# Swaps on a helical minibinder against a Streptomyces cyclodeaminase/cyclohydrolase domain

The most distinctive residue of this site is a tyrosine, an aromatic ring set among acids on a helix of the target. The target is a cyclodeaminase/cyclohydrolase domain-containing protein from Streptomyces, and the binder is a 63-residue minibinder. Structures and binding effects alike were computed here; none was measured in an experiment.

Target sequence: MDTAKFLSMDQGVAAVWAAGLAGFASAAGAAVGAGLAARGARVQLLQQSELDKRSREEERRRQHDEWRRQNCLTFQAKLGEAIDALDELIYTLSDGQQASEARDKLRKAEGAVLRGHYDLVVVCEVAELERISGTALRLLEQALFAIDALRRDPLHVTNPDSPLNQHWLDQRRGLLGAYEMFSKALPQVLSAS

Starting binder sequence: MTFKAAFLNFRVGKIERQKASGELSEAQARKKMKFILNLLAKHYKGMGDAETEREIADLLRRL

Computed backbone of the complex, before any changes:
């Protein structure tokens, strides 16, 4: 965390400012010296105010960058979890098991991806990541539609020649492609500061 | 390269944790791992990535 380095710079500036004020009290011409000291103190206070303003602006930028980073990583994680939930569902169907628990997990995972997308769009400010995340959400919805078609007739799940199974695999491939594109774009955004 | 390895390790690692926790038996974990790795192999075959497909096939042989 670079907070300690930044605080160190602020302490150095504060020490210089304090030393400047303390070191220039003068005995020469008490009335004139008091007026000049007050004017000098006013100039230093205005400089300190400007430095404080810049420091607060830098901290706001750092907080926004961290918020953006967290939302991007959260979306990536939720998308990965949704893909895993899809694979759990298709595995459950292929094994002939009741799918209600796997479908509930998938519904929750889809909701998390949807919320993650909306949160990301609010904070990301990187058009490429916003576009990829929207594409991934759309492909996730399409994959859900495709797997729902497979659920209606379980024989399609185990038949490699089934057009429904082939369609599901095509939709899944698109979704994993979007997940990879998002994951590859992340380092560029996360390293920009 | 690094993404593919990390993604594969994430999927494999989850099944291994399910086995370690007792959620999956040894046989159940092996069966699920074969299923997931076959899905990944189909994915990379569809993308034309024969190298990654072969790497996954090697993992399958070690199961």
């Amino acid at each position: 965390m670079d907070t300690a380095k930044f605080l160190s710079m602020d302490q150095g500036v504060a020490a210089v400012w304090a030393a400047g004020l303390a070191g220039f009290a003068s005995a020469a011409g008490a009335a004139v010296g008091a007026g000049l000291a007050a004017r000098g103190a006013r100039v230093q206070l205005l400089q300190q105010s400007e430095l404080d303003k810049r420091s607060r602006e830098e901290e706001r930028r750092r907080q926004h960058d961290e918020w953006r980073r967290q939302n991007c990583l959260t979306f990536q994680a939720k998308l990965g979890e949704a893909i895993d939930a899809l694979d759990e569902l298709i595995y459950t169907l292929s094994d002939g098991q009741q799918a209600s628990e796997a479908r509930d997990k998938l519904r929750k995972a889809e909701g998390a991806v949807l919320r993650g997308h909306y949160d990301l769009v609010v904070v990301c400010e990187v058009a490429e990541l916003e576009r990829i995340s929207g594409t991934a959400l759309r492909l996730l919805e399409q994959a859900l539609f495709a797997i729902d078609a497979l659920r209606r007739d379980p024989l399609h799940v185990t038949n490699p020649d089934s057009p429904l199974n082939q369609h599901w695999l095509d939709q899944r491939r698109g979704l994993l492609g979007a997940y990879e594109m998002f994951s590859k774009a992340l380092p560029q955004v996360l390293s920009a500061s | 390269m690094t993404f593919k390895a990390a993604f594969l390790n994430f999927r494999v690692g989850k099944i291994e944790r399910q086995k370690a926790s007792g959620e999956l038996s040894e046989a159940q974990a092996r069966k699920k791992m074969k299923f997931i790795l076959n899905l990944l192999a189909k994915h990379y075959k569809g993308m034309g990535d024969a190298e990654t497909e072969r790497e996954i096939a090697d993992l399958l042989r070690r199961l």

The tyrosine is Y91 of the target. Around it in sequence lie the target acids D84, D87, E88 and D95, and a second helical stretch, L169 to S183, adds the basic pair R172 and R173 beside L176, Y179 and E180. In the starting model, two binder helices covered this surface. On helix 1, F3 and F7 lay against Y179 and its neighbours, while R11 and K14 paired with the acids. On helix 2, K31 paired with D95, K32 with E88, and F35 rested on I90, Y91 and S94. L39, K42, H43 and M47 covered the second stretch. Each variant below was built on the incumbent, the best design up to that point.

## K14->Q

The first variant exchanged the helix 1 lysine K14 for glutamine, and predicted affinity decreased. In the incumbent, K14 lay against the target's D84 and formed a salt bridge with it. With Q14 the model no longer settled on a reliable pose, so no new contacts can be read. Glutamine is polar but uncharged, so it probably could not replace the lysine's attraction to an acid. The starting design remained the incumbent.

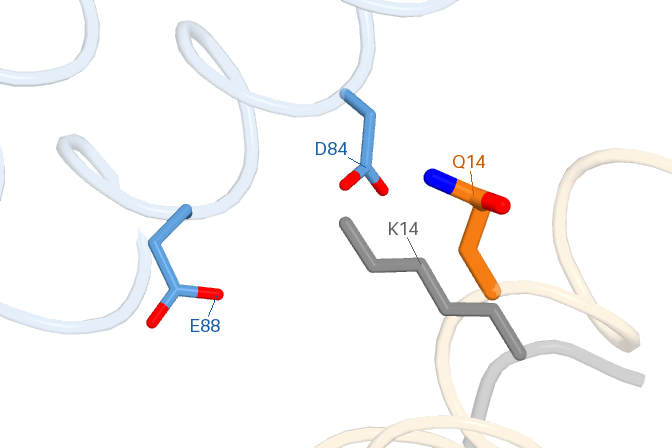
Close-up of K14->Q, with the old side chain in gray, the new one in orange and target residues D84 and E88 in blue. Throughout, dashed lines are the polar contacts of just the one model drawn; some don't hold up in repeat predictions, and the text doesn't count them.

## F35->I

On helix 2, F35 became isoleucine. Predicted affinity decreased sharply, and the incumbent kept its phenylalanine. The F35 ring had rested on I90, Y91 and S94 of the target, a largely nonpolar patch between the acids. No trustworthy pose was returned for I35. Isoleucine is also greasy, so the likely shortfall is the flat aromatic ring, which a branched aliphatic chain does not reproduce.

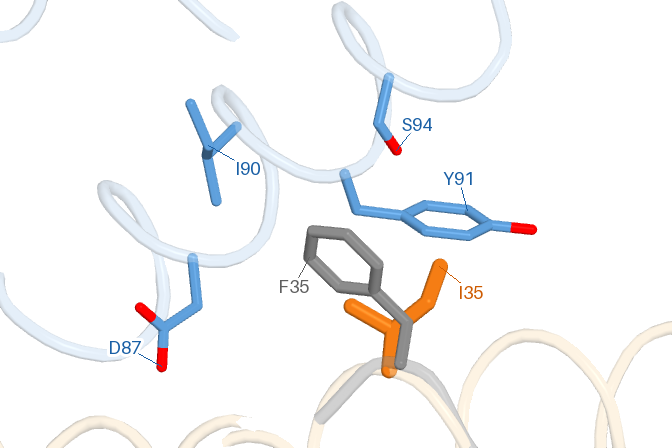
Close-up of F35->I, the variant laid onto the earlier design's pose, with target residues D87, I90, Y91 and S94.

## K31->G

This variant replaced K31, also on helix 2, with glycine; a large drop in predicted affinity followed, and the swap was not kept. K31 had made a salt bridge with the target's D95. The model of the glycine variant was too uncertain to show what took its place. Glycine has no side chain with which to reach D95, which probably explains at least part of the loss.

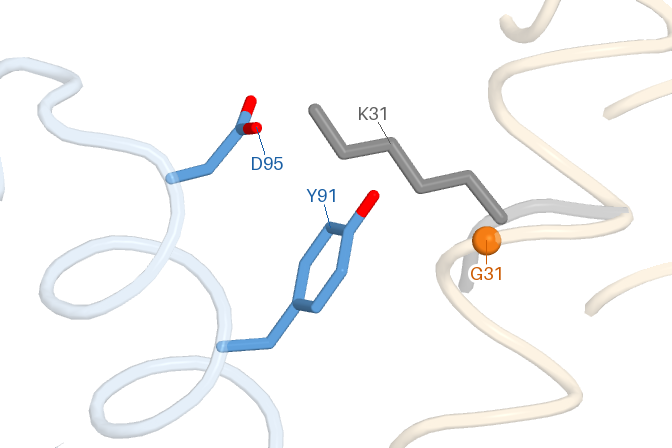
Close-up of K31->G, with target residues Y91 and D95.

## K42->E

Further along helix 2, K42 was changed to glutamate, reversing its charge. Predicted affinity stayed about the same, and the incumbent was retained. Both the old lysine and the new glutamate lay against the target's L169. Leucine is uncharged, so it plausibly has little preference for either sign, and the contact survived the swap.

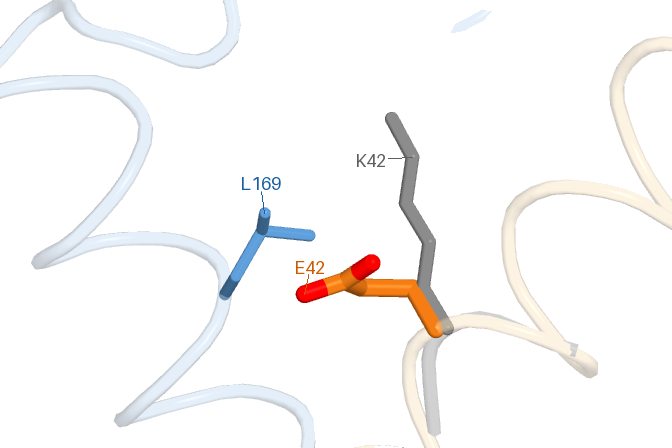
Close-up of K42->E, with target residue L169.

## F35->G and K42->W

Two helix 2 positions changed together here: F35 to glycine and K42 to tryptophan. Predicted affinity fell steeply, leaving the incumbent in place. F35 had covered I90, Y91 and S94, and K42 had touched L169; neither replacement could be placed with confidence. Loss of the F35 ring is the likelier cause, since F35->I alone had also done great predicted harm. The share owed to W42 cannot be separated.

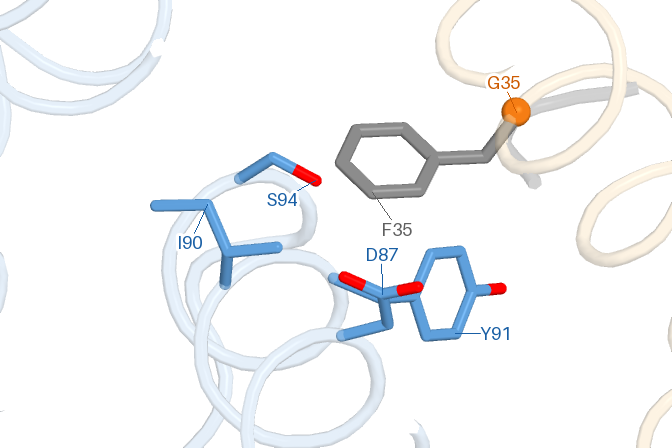
Close-up of F35->G, the variant laid onto the earlier design's pose, with target residues D87, I90, Y91 and S94.

## G46->A

Near the end of helix 2, G46 gained a methyl group by becoming alanine. That small addition came with a decrease in predicted affinity, and the glycine stayed. G46 had only grazed R173 of the target, and the A46 variant had no dependable pose. So slight a contact does not explain the result.

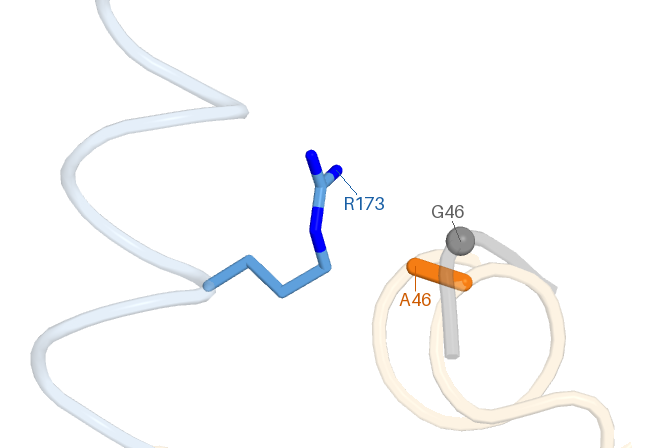
Close-up of G46->A, the variant laid onto the earlier design's pose, with target residue R173.

## F3->D

Near the start of helix 1, F3 was swapped for aspartate. The outcome was a far lower predicted affinity, so the incumbent carried on unchanged. F3 had lain across Y179, E180 and S183 of the target, and the model lost confidence in the pose once D3 was in place. An acid set beside E180 would probably be repelled, where the phenylalanine had offered a neutral, greasy surface.

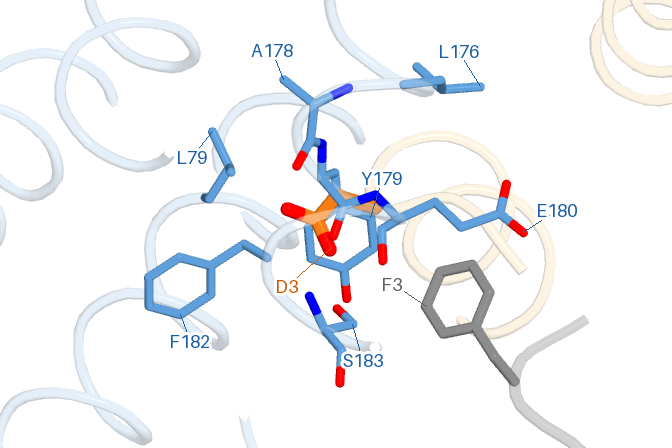
Close-up of F3->D, the variant laid onto the earlier design's pose, with target residues L79, L176, A178, Y179, E180, F182 and S183.

## L40->N

Here L40, on helix 2, became asparagine. Predicted affinity increased, and the variant became the new incumbent. L40 had done little more than brush R172 of the target, whereas N40 formed a hydrogen bond with it. A polar side chain probably suits the charged arginine better than leucine does. Contacts moved elsewhere too: F10 came to rest on G80 and E81, R11 gained a salt bridge with E88, and F3 let go of Y179, E180 and S183. The gain may therefore owe something to the wider rearrangement.

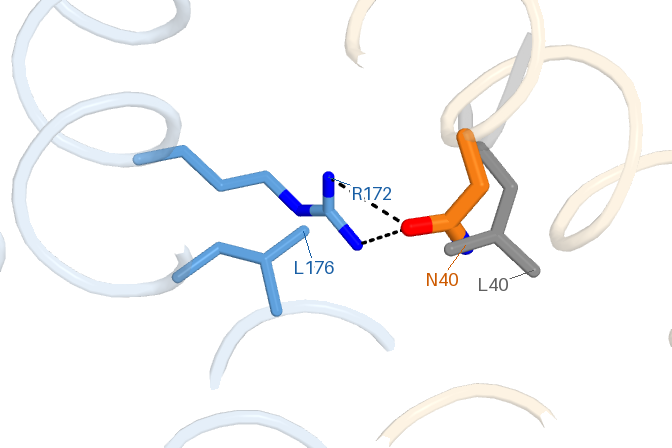
Close-up of L40->N, with target residues R172 and L176.

## R11->H

On helix 1 of the new incumbent, R11 was replaced by histidine, and predicted affinity decreased. The arginine had made salt bridges with D84 and E88 of the target. H11 kept a hydrogen bond to D84 and lay against D84 and D87, but the salt bridges were gone, as was one between the binder's K14 and E81. F35 gained contact with S94, which evidently did not compensate. Histidine is mostly uncharged near neutral pH, a probable handicap among so many acids. R11 stayed.

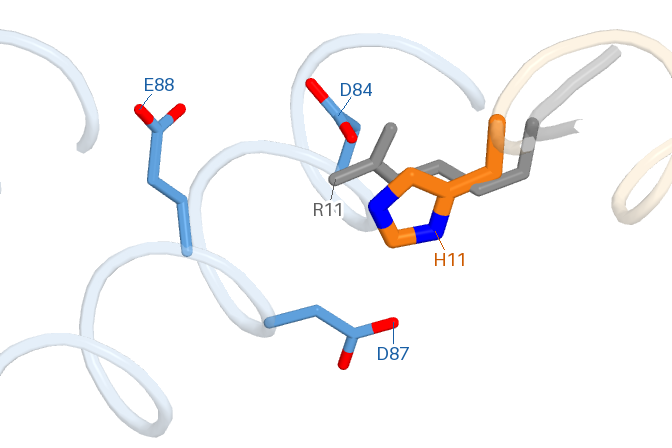
Close-up of R11->H, with target residues D84, D87 and E88.

## A5->S

The next swap turned A5, on helix 1, into serine. Predicted affinity was essentially unchanged, and the incumbent stood. A5 had merely skimmed E180 of the target; S5 made a hydrogen bond to it. One plausible reading is that the new bond only repaid the cost of taking polar groups out of water.

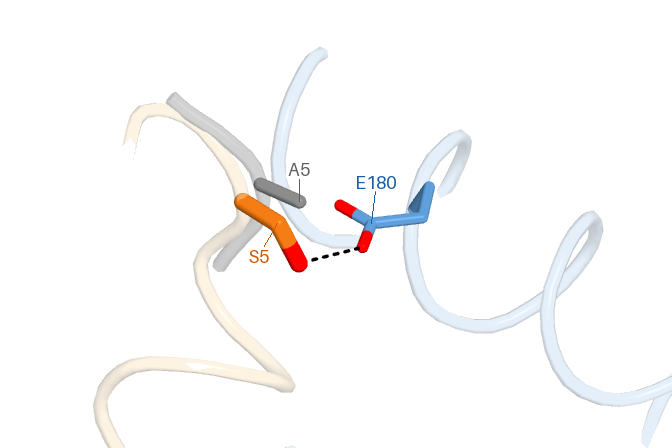
Close-up of A5->S, with target residue E180.

## R11->K and K31->M

This variant combined R11->K on helix 1 with K31->M on helix 2. Together they lowered predicted affinity, and neither was carried forward. K11 kept the salt bridge with the target's D84 but not the one with E88. M31 lost the salt bridge with D95 and only just met Y91, which K31 had lain against. Methionine carries no charge to offer D95, a likely contributor, but the pair was not split, so the loss cannot be apportioned.

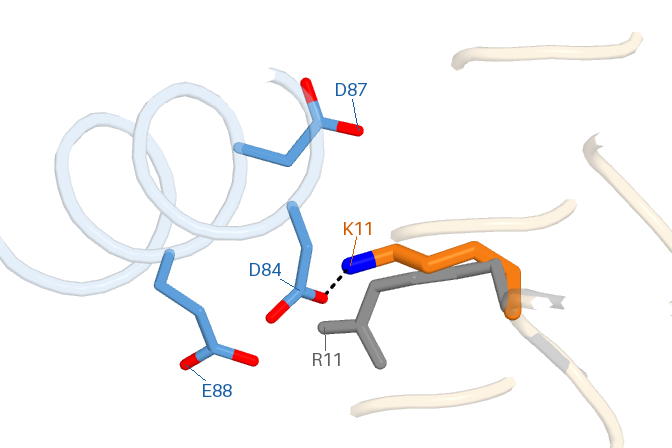
Close-up of R11->K, with target residues D84, D87 and E88.

## Y44->E

Y44, on helix 2, was changed to glutamate. Predicted affinity decreased greatly, and the tyrosine was retained. Y44 had made a hydrogen bond to E180 of the target; for E44, no pose could be relied on. Two like-charged glutamates would be expected to repel each other, whereas the tyrosine is neutral and can hydrogen-bond to an acid.

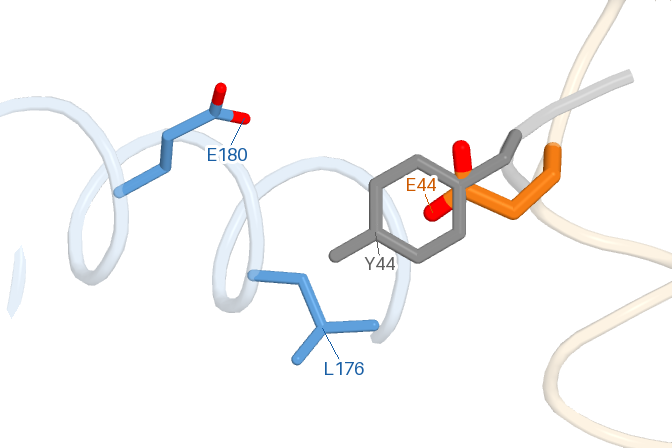
Close-up of Y44->E, with target residues L176 and E180.

## K14->R

Position 14 was varied again, this time from lysine to arginine. Predicted affinity held level, and K14 remained in the incumbent. The lysine had paired with E81 and D84 of the target; R14 paired with D84 and E88, though it came near the like-charged K105. The binder also shifted: F3 touched S183, K4 met E180 and F7 met G80, while F7 left L176 and F10 left G80 and E81. Because arginine keeps the positive charge, it could plausibly trade one acid for another at little net cost.

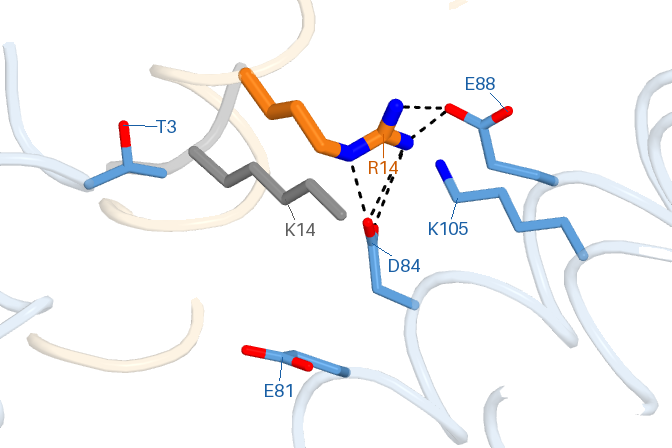
Close-up of K14->R, with target residues T3, E81, D84, E88 and K105.

## F3->E and H43->A

F3 on helix 1 became glutamate while H43 on helix 2 became alanine. Predicted affinity increased, and both swaps entered the new incumbent. F3 no longer had a steady target contact after the earlier rearrangement, and E3 had none either, so an acid here no longer faced E180 as D3 would have. H43 had lain against R173 and L176, which A43 only grazed, along with R172. Meanwhile F7 gained G80, Y44 gained L176 and M47 gained R173. The smaller alanine may have made room for its neighbours, but the two swaps were not tested apart.

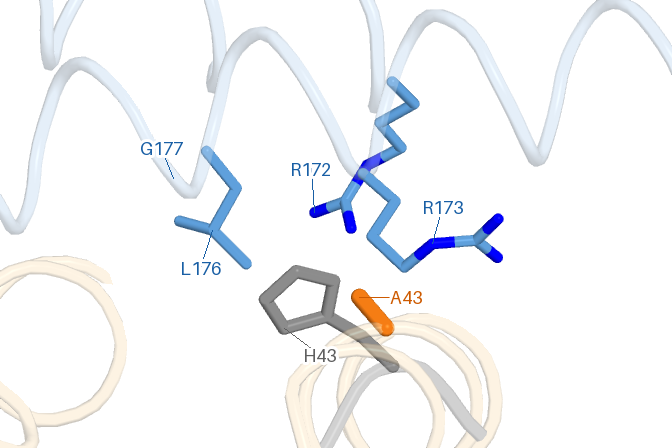
Close-up of H43->A, with target residues R172, R173, L176 and G177.

## M33->Q

In this variant M33, on helix 2, became glutamine. Predicted affinity increased again, making it the incumbent. Neither side chain had a steady contact with the target, so nothing at position 33 itself explains the gain. Elsewhere, K4 formed a salt bridge with E180 and R11 one with D87, while A6 lost a backbone hydrogen bond to E180 and F7 moved off I83 and L176. The added salt bridges may have helped, though why this swap would bring them about is unclear.

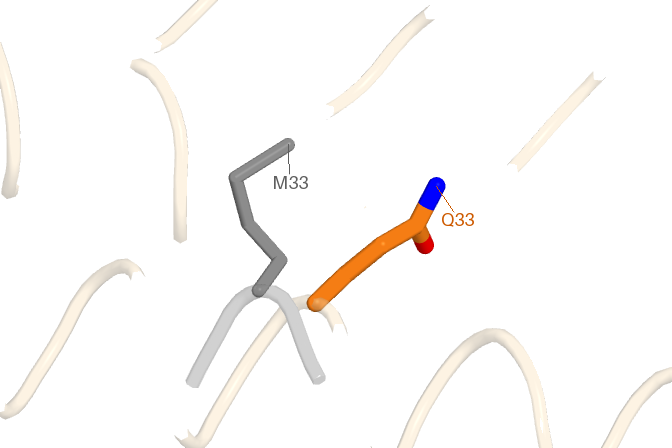
Close-up of M33->Q, where no target residue is close enough to be drawn.

## K31->V

K31 came up once more, now exchanged for valine. Predicted affinity decreased, and the lysine was kept. The salt bridge with D95 of the target disappeared, leaving V31 to skim Y91. Valine is short and uncharged, so it probably could not answer the acid.

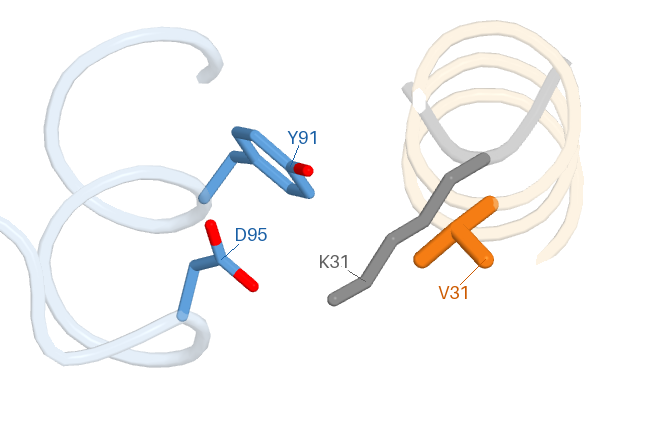
Close-up of K31->V, with target residues Y91 and D95.

## The resulting design

The best design was therefore the M33->Q variant, which carries F3->E, M33->Q, L40->N and H43->A relative to the start. Its predicted affinity was far higher than the starting design's, and its interface was modelled with confidence.

Final binder sequence: MTEKAAFLNFRVGKIERQKASGELSEAQARKKQKFILNLNAKAYKGMGDAETEREIADLLRRL

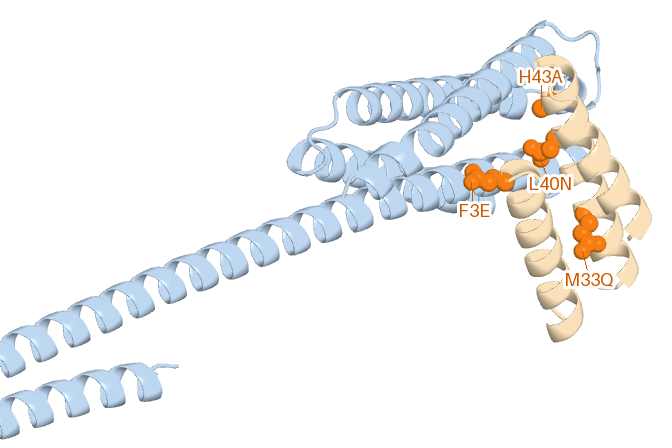
The whole final complex, with the target in pale blue, the binder in pale orange and the side chains that differ from the start as orange spheres.

## What this target wants from a binder

The predictions favor positive charge facing the acidic helix. Position 14 needs a lysine or arginine near D84; neutral glutamine fell short. Position 11 favors arginine: histidine was worse, and lysine was worse only in company with K31->M, so its own effect remains open. Position 31 favors lysine for D95, since glycine and valine both lowered predicted affinity, as did methionine in that same pair. K32, which pairs with E88 and lies against Y91, was never varied.

Between those charges, position 35 calls for an aromatic ring over I90, Y91 and S94. Isoleucine failed by a wide margin in the predictions, and glycine did so alongside another swap.

Near R172 and E180, the need is for neutral polar groups. Asparagine at 40 suited R172, and tyrosine at 44 was much preferred to glutamate. Acids pressed against E180 are best avoided, although E3 was tolerated once position 3 had left the surface. G46 is best left alone, for reasons the contacts do not reveal. Alanine at 43 came with a gain, but only together with F3->E.

Not every contact matters equally. Position 42 accepted either charge beside L169, and an extra hydrogen bond from position 5 brought no predicted benefit. Position 33 improved the prediction without touching the target, a reminder that contacts alone do not account for every gain.